Substitutions in a nanobody modeled against ribonuclease VapC

The target was ribonuclease VapC from Alicyclobacillus: MSKSVHPSEMWVDSNVLLRLITGDPPKQAEEVAQLAEYLDRGLVSLRVPAIVFAELCWVLESFYGKHPTEIAKVLEQLTEVKGLEIEEKEIVLEALRDFDEQHVDYIDAYIAAKARHSKCPTVLTWNQKHFRRLQVGHVTPGDVLRSGE

The starting nanobody, numbered sequentially along its chain, was: QVQLQESGGGLVQAGGSLRLSCAASGRTISDLNMGWFRKAPGKEREFVAAINAFIDRIYYADSVKGRFAFSRDNAKNTVYLQMNSLKPEDTAVYYCVATENLLYRLPYESGYAYWGQGTQVTVSS

The two are predicted to dock like this:
Amino acid sequence: MSKSVHPSEMWVDSNVLLRLITGDPPKQAEEVAQLAEYLDRGLVSLRVPAIVFAELCWVLESFYGKHPTEIAKVLEQLTEVKGLEIEEKEIVLEALRDFDEQHVDYIDAYIAAKARHSKCPTVLTWNQKHFRRLQVGHVTPGDVLRSGE
Amino acid sequence: QVQLQESGGGLVQAGGSLRLSCAASGRTISDLNMGWFRKAPGKEREFVAAINAFIDRIYYADSVKGRFAFSRDNAKNTVYLQMNSLKPEDTAVYYCVATENLLYRLPYESGYAYWGQGTQVTVSS
């Protein structure tokens, strides 16, 4: 009864995930659709590095011209896809929410989320406006240098 | 829950045109991947056309490219299939389909959770 079932487990790059969302380009569309079917059936399991979400946000905004609200919605849904194992899922979701709601770059939101969930919850930055919106402790290099005096 | 209602089917001579409509309710069509499948007697259901709503890209089966045009009207929450240069082999029941699933599976019927009742298109020779 407990016969071992081995879905193919592998890490996935951002281009494959982008194709799973868009079906672009057309020459790969059939393979992409079959991969999506395999995910639904549990025939493959894909590990998604947290850094991939930064690239996905950038590509969807810069190349596809999507607004952060549209991007956050799609990528939050992506984190719930059967067969995707999302590295640092809670941090990714928090960063996606802030990317949408606080009008900051995804990477800044991700850094702020990492800091909030760590033992060192202060960010070194010159971008005080954005990190104030992200509600995380922050200092400038100038602040650090002055405190050494 | 999404409900789909097709209309516009009928009898048309070969070379003629028809425009199918599909009104959606329960969700805005801008949030849905939508499309059309058809079922001819004695054949399996076949993909006709669909849209990826996120990137606004329309896909067609090779058999209908250049003859059929998919469009949508967000204000009326309705999609259309303009069918031109109709052939007897286009005779089928046409189904409007929709899904909230974000993954690309537009040409596969298993990718759609919602199906209309179908509308008959008959192309006489």
């Amino acid at each position: 009864m407990s016969k071992s079932v081995h879905p193919s487990e592998m890490w996935v790059d951002s281009n494959v995930l982008l194709r799973l969302i868009t079906g672009d380009p057309p020459k790969q569309a059939e393979e992409v659709a079959q991969l999506a079917e395999y995910l639904d059936r549990g025939l493959v399991s894909l590990r998604v590095p947290a850094i991939v979400f930064a690239e996905l946000c950038w590509v969807l905004e810069s190349f596809y011209g999507k607004h952060p609200t549209e991007i956050a919605k799609v990528l939050e849904q992506l984190t719930e896809v059967k067969g995707l194992e999302i590295e640092e899922k809670e941090i990714v979701l928090e960063a996606l929410r802030d990317f949408d709601e606080q009008h900051v770059d995804y990477i800044d939101a991700y850094i702020a989320a990492k800091a909030r969930h760590s033992k060192c919850p202060t960010v070194l930055t010159w971008n005080q406006k954005h990190f104030r919106r992200l509600q995380v402790g922050h200092v400038t290099p100038g602040d650090v240098l002055r405190s050494g005096e | 829950q999404v409900q789909l209602q097709e209309s516009g089917g009928g009898l048309v001579q070969a070379g003629g045109s028809l425009r199918l409509s599909c009104a959606a309710s329960g969700r805005t069509i801008s949030d849905l991947n939508m499309g059309w499948f058809r079922k001819a007697p004695g054949k399996e259901r076949e993909f006709v056309a669909a849209i990826n709503a996120f990137i606004d890209r329309i896909y067609y089966a090779d058999s209908v490219k250049g003859r059929f045009a998919f469009s949508r009207d967000n204000a009326k929450n309705t999609v259309y299939l303009q069918m031109n240069s109709l052939k007897p082999e286009d005779t089928a029941v046409y189904y409007c389909v929709a899904t909230e699933n974000l993954l690309y599976r537009l040409p596969y019927e298993s990718g759609y959770a919602y199906w209309g009742q179908g509308t008959q298109v008959t192309v006489s020779s």

All structures here were modeled, and every effect on binding is a prediction drawn from them rather than a measurement.

1. The first variant combined F54Y+Y104I+R105L. In CDR2, F54 lay against target I21, L60, K66, E70 and V74. In CDR3, Y104 touched target T22, G23, A29, V32 and A33, while R105 formed salt bridges with target E37 and D40. The combination was predicted to weaken binding greatly, and the starting design remained the incumbent. No reliable pose emerged, so the loss could not be traced to a particular contact or substitution.

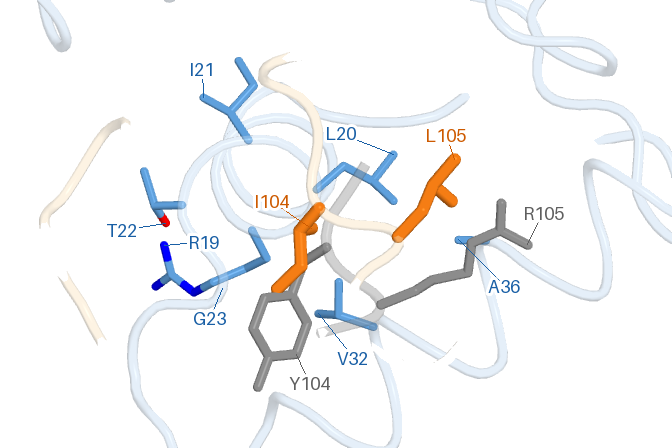
Y104I and R105L near target L20, T22, G23 and A36, with old side chains in gray, new ones in orange and target residues in blue. Only one of the repeated predictions is pictured each time, with dashes for its possible hydrogen bonds; the text follows the consensus of the predictions, so the two can differ.

2. N52S shortened a CDR2 side chain that hydrogen-bonded to the backbone of target I21 and T22. It was predicted to strengthen binding substantially and became the incumbent. S52 made no persistent target contact, but binder E100 and L102 gained backbone hydrogen bonds to target Q77, and binder L103 reached target I21. Binder D31 lost its salt bridge to target K73. The asparagine may have held the nanobody in a position that suited CDR3 less well.

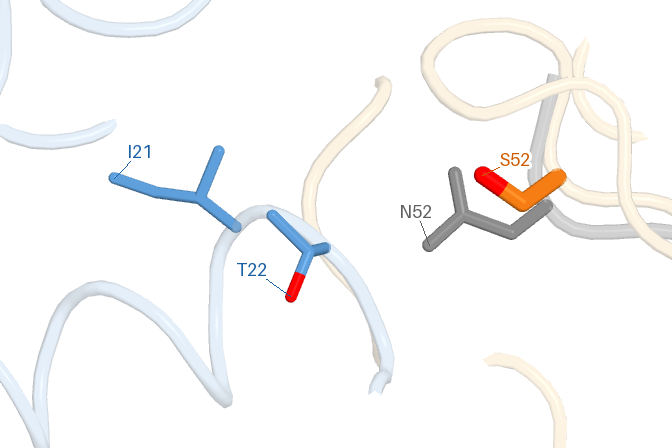
N52S beside target I21 and T22.

3. L103V altered a CDR3 leucine that rested on target I21 and L78. The model predicted weaker binding, and the incumbent was kept. V103 touched target Q77, L78 and V81 but no longer I21. The shorter, β-branched side chain probably filled this hydrophobic patch less completely.

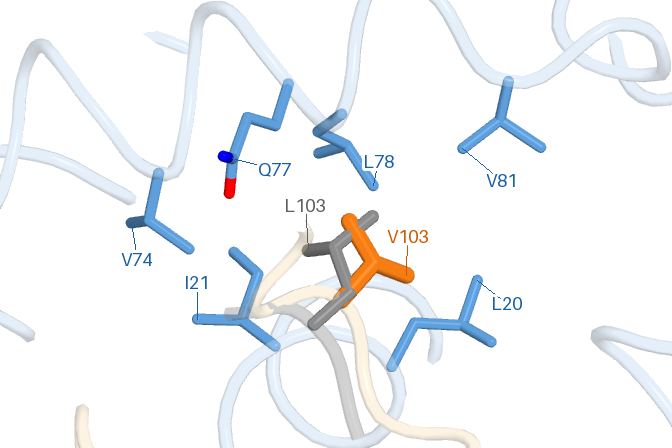
L103V among target I21, Q77, L78 and V81.

4. L103D+R105K+S110H changed the same leucine, the arginine paired with target E37 and D40, and a CDR3 serine hydrogen-bonded to E37. Together they were predicted to weaken binding severely and were not retained. D103 lay against target I21 and T22, with a backbone hydrogen bond to I21, while K105 and H110 had no lasting target contacts. Placing a carboxylate on a hydrophobic surface was a plausible cause, although this variant did not separate the substitutions.

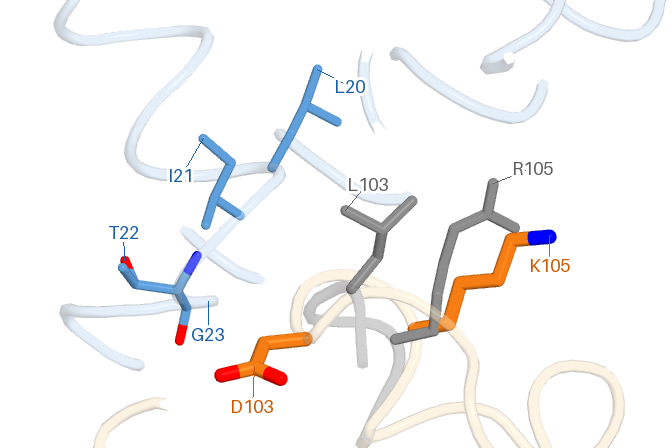
L103D and R105K near target L20, I21, T22 and G23, with the old binder superimposed on the new pose.

5. R105F replaced the arginine, which touched target A36 as well as pairing with E37 and D40. This substitution was predicted to strengthen binding and was carried forward. F105 settled against L20, A33 and A36 on the target's helices, and binder L103 also gained contact with L20. The salt bridges disappeared, as did the hydrogen bond from binder S110 to E37. Covering nonpolar surface apparently outweighed these interactions, perhaps because exposed ion pairs compete with water and often contribute little.

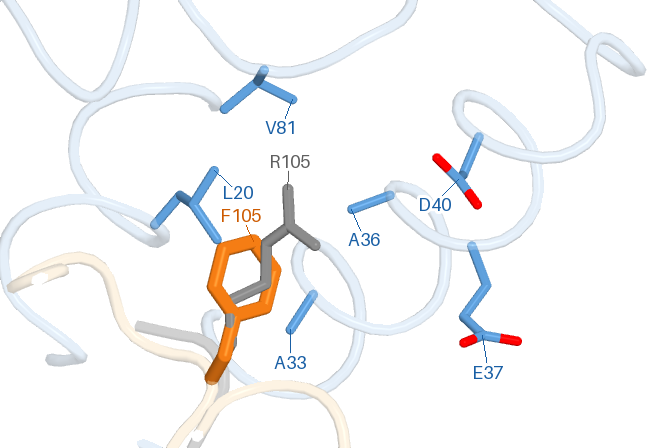
R105F with target L20, A33, A36, E37 and D40.

6. The next variant was I55G+R57K+Y108K. In CDR2, I55 touched target Y64, and R57 paired with target D24 and lay against P26. In CDR3, Y108 covered target A33 and Q34. Binding was predicted to weaken, so the incumbent stood. G55 only grazed target T22, K57 kept the salt bridge but lost P26, and K108 lay against target E37. Reduced nonpolar contact at any of these positions could have been responsible.

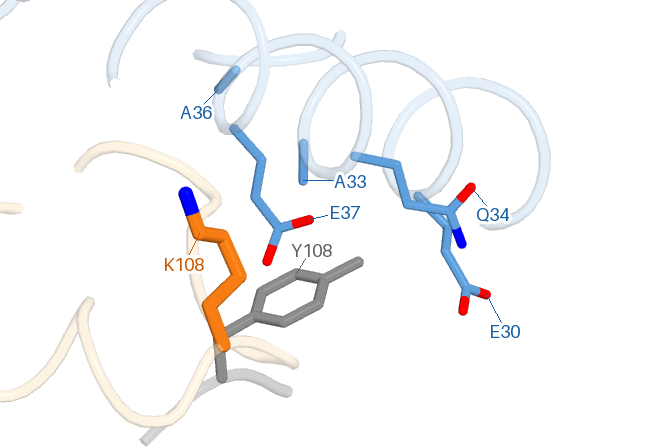
Y108K near target A33, Q34 and E37.

7. F54Y+L103M+Y104L changed the phenylalanine seated between target I21, L60 and V74, the leucine touching target L20, I21, Q77 and L78, and the tyrosine lying along target L20, G23, A29 and E30. The prediction was for much weaker binding, and the variant was discarded. No dependable pose was found. As in variant 1, position 54 had gained a hydroxyl and position 104 had lost its ring. Either might have been poorly tolerated, but neither was tested alone.

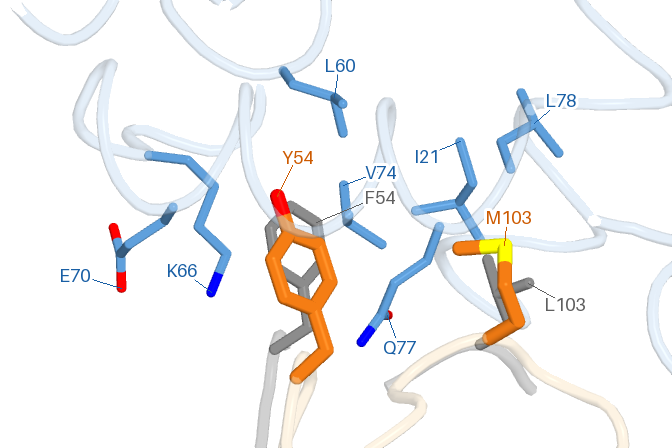
F54Y and L103M with target I21, L60, V74, Q77 and L78.

8. Y108L exchanged the ring over target A33 and Q34 for an aliphatic side chain. It was predicted to weaken binding and was not adopted. L108 touched target A36 and E37 instead. Other contacts rearranged, with binder Y59, L102 and L103 losing target P26, K73 and L20, respectively, while binder Y104 and F105 gained partners. The cost may have come from this wider adjustment rather than from leucine itself.

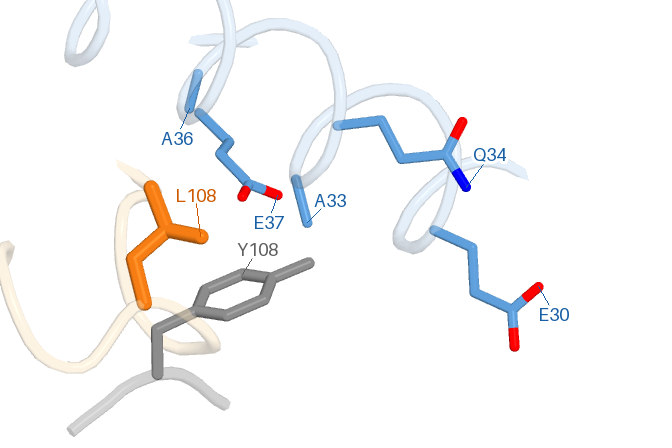
Y108L near target A33, Q34, A36 and E37.

9. F105M put a flexible side chain in place of the ring contacting target L20, A33 and A36. With binding predicted to weaken, the incumbent kept F105. M105 retained only A36, binder Y104 lost its packing against L20, and binder Y59 lost its interactions with target G23 and P26. A broad, rigid ring probably spanned this surface better than methionine could.

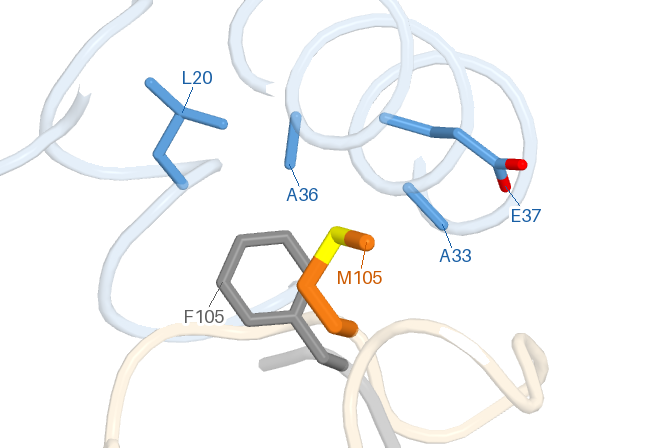
F105M against target L20, A33 and A36.

10. S52M+Y104F+Y108L altered the serine that had no stable target partner, the tyrosine along target L20, G23, A29 and E30, and the tyrosine over target A33 and Q34. The set was predicted to strengthen binding, and all three substitutions entered the incumbent. M52 lay against target T22 and G23, and binder Y59 also gained packing with G23. F104 preserved the tyrosine's contacts, including the backbone hydrogen bond to L20, and L108 touched target A33 and E37. Because Y108L alone had been unfavorable, the gain presumably depended on added packing at 52, removal of the hydroxyl at 104, or an interplay among the changes.

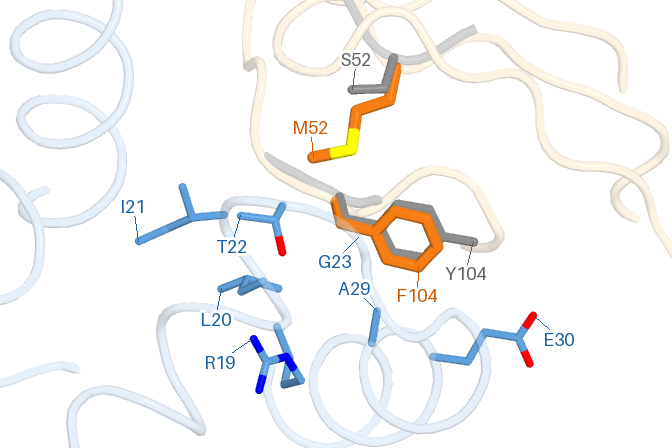
Y104F and S52M near target L20, T22, G23, A29 and E30.

11. M52N+R57K+L108T replaced the methionine on target T22 and G23, the arginine paired with target D24, and the leucine on target A33 and E37. This variant was predicted to weaken binding sharply and was set aside. The pose shifted, N52 again hydrogen-bonded to the backbone of target I21 and T22, and binder E100 lost its backbone hydrogen bond to target Q77. K57 kept the salt bridge, and T108 touched only A33. The partial reversal of variant 2 suggested that asparagine favored a poorer pose, though the other substitutions may have contributed.

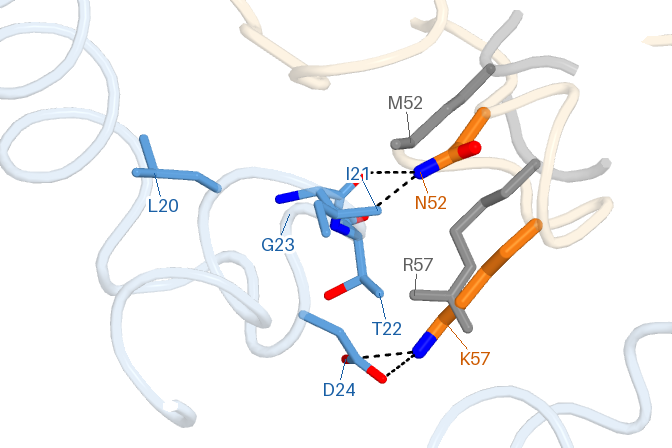
M52N and R57K beside target I21, T22, G23 and D24.

12. L108M changed the leucine contacting target A33 and E37. Predicted binding was essentially unchanged, and the incumbent stayed. M108 touched target Q34 instead, suggesting that this position could trade partners along the helix at little cost.

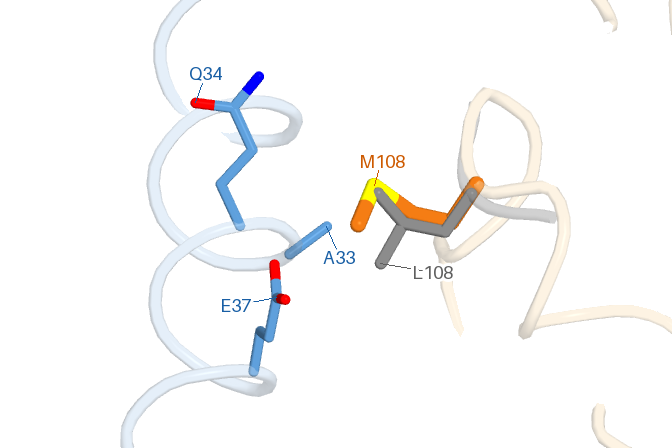
L108M near target A33, Q34 and E37.

13. I55M replaced the isoleucine resting on target T22 and Y64. It was predicted to leave binding about the same and was not carried forward. M55 kept both contacts, so the site did not appear to require a branched side chain.

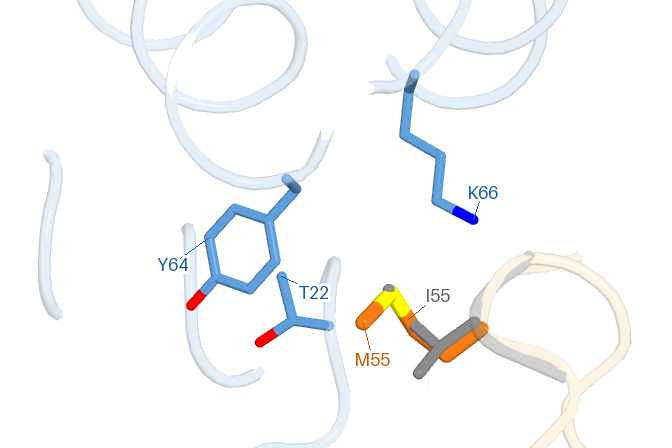
I55M beside target T22, Y64 and K66.

14. L103D introduced a charge where leucine contacted target L20, I21, Q77 and L78. On its own, this substitution was predicted to weaken binding drastically, and L103 was retained. The variant had no credible pose. Stripping water from a carboxylate to bury it among largely nonpolar residues was the likely penalty, and could also have accounted for the loss in variant 4.

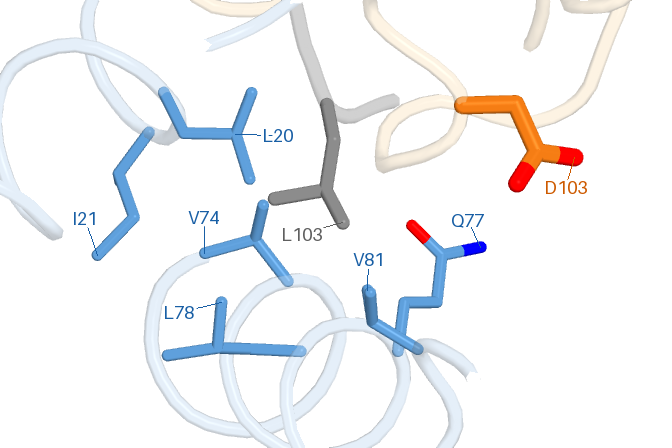
L103D among target L20, I21, Q77 and L78, with the variant superimposed on the earlier design's pose.

15. I55T placed a smaller, polar residue at the position touching target T22 and Y64. No appreciable change in binding was predicted, and the incumbent remained. T55 kept T22 but lost Y64, while binder L102 gained packing against target Q77. The Y64 contact was probably either minor or offset by that gain.

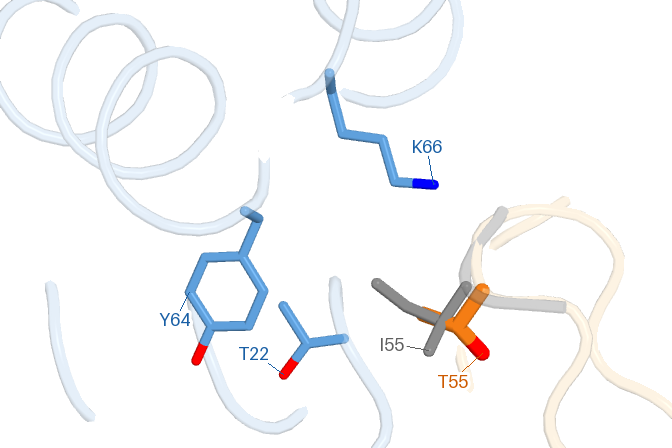
I55T beside target T22, Y64 and K66.

The best design was variant 10, which differed from the start by N52M+Y104F+R105F+Y108L. It had a confidently modeled interface and was predicted to bind far more strongly than the starting nanobody.

Its sequence was: QVQLQESGGGLVQAGGSLRLSCAASGRTISDLNMGWFRKAPGKEREFVAAIMAFIDRIYYADSVKGRFAFSRDNAKNTVYLQMNSLKPEDTAVYYCVATENLLFFLPLESGYAYWGQGTQVTVSS

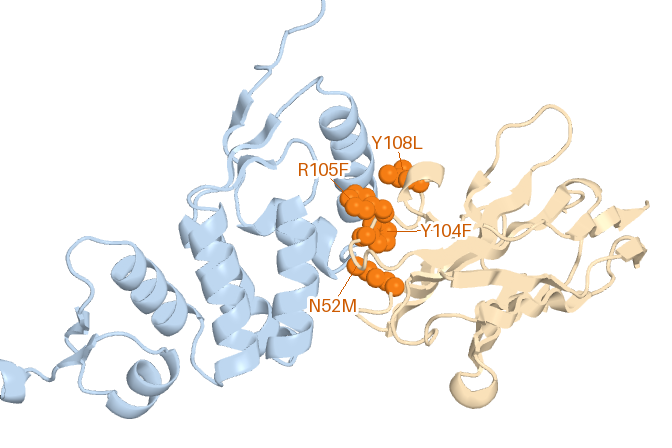
The final complex, with the target in pale blue, the binder in pale orange and side chains that differ from the start as orange spheres.

Overall, the predictions favored a hydrophobic CDR3 laid against the target's helices around L20 and I21. Binder position 103 preferred leucine to valine and did not tolerate aspartate. At 105, phenylalanine over target L20, A33 and A36 was favored above both methionine and a salt-bridging arginine. Position 104 accommodated tyrosine or phenylalanine with its backbone bonded to target L20, and the better poses also had backbone hydrogen bonds from binder E100 and L102 to target Q77.

In CDR2, the predictions favored serine over asparagine at 52, and methionine there as part of the best combination. F54 on the target's I21, L60 and V74 surface and R57 opposite target D24 were retained, although neither was varied alone. Position 55 accepted isoleucine, methionine or threonine, while the preference at 108 in CDR3 depended on the surrounding substitutions. The predictions argued against a charged or shortened side chain at 103, asparagine at 52, loss of the ring at 105, and combining F54Y with an aliphatic residue at 104.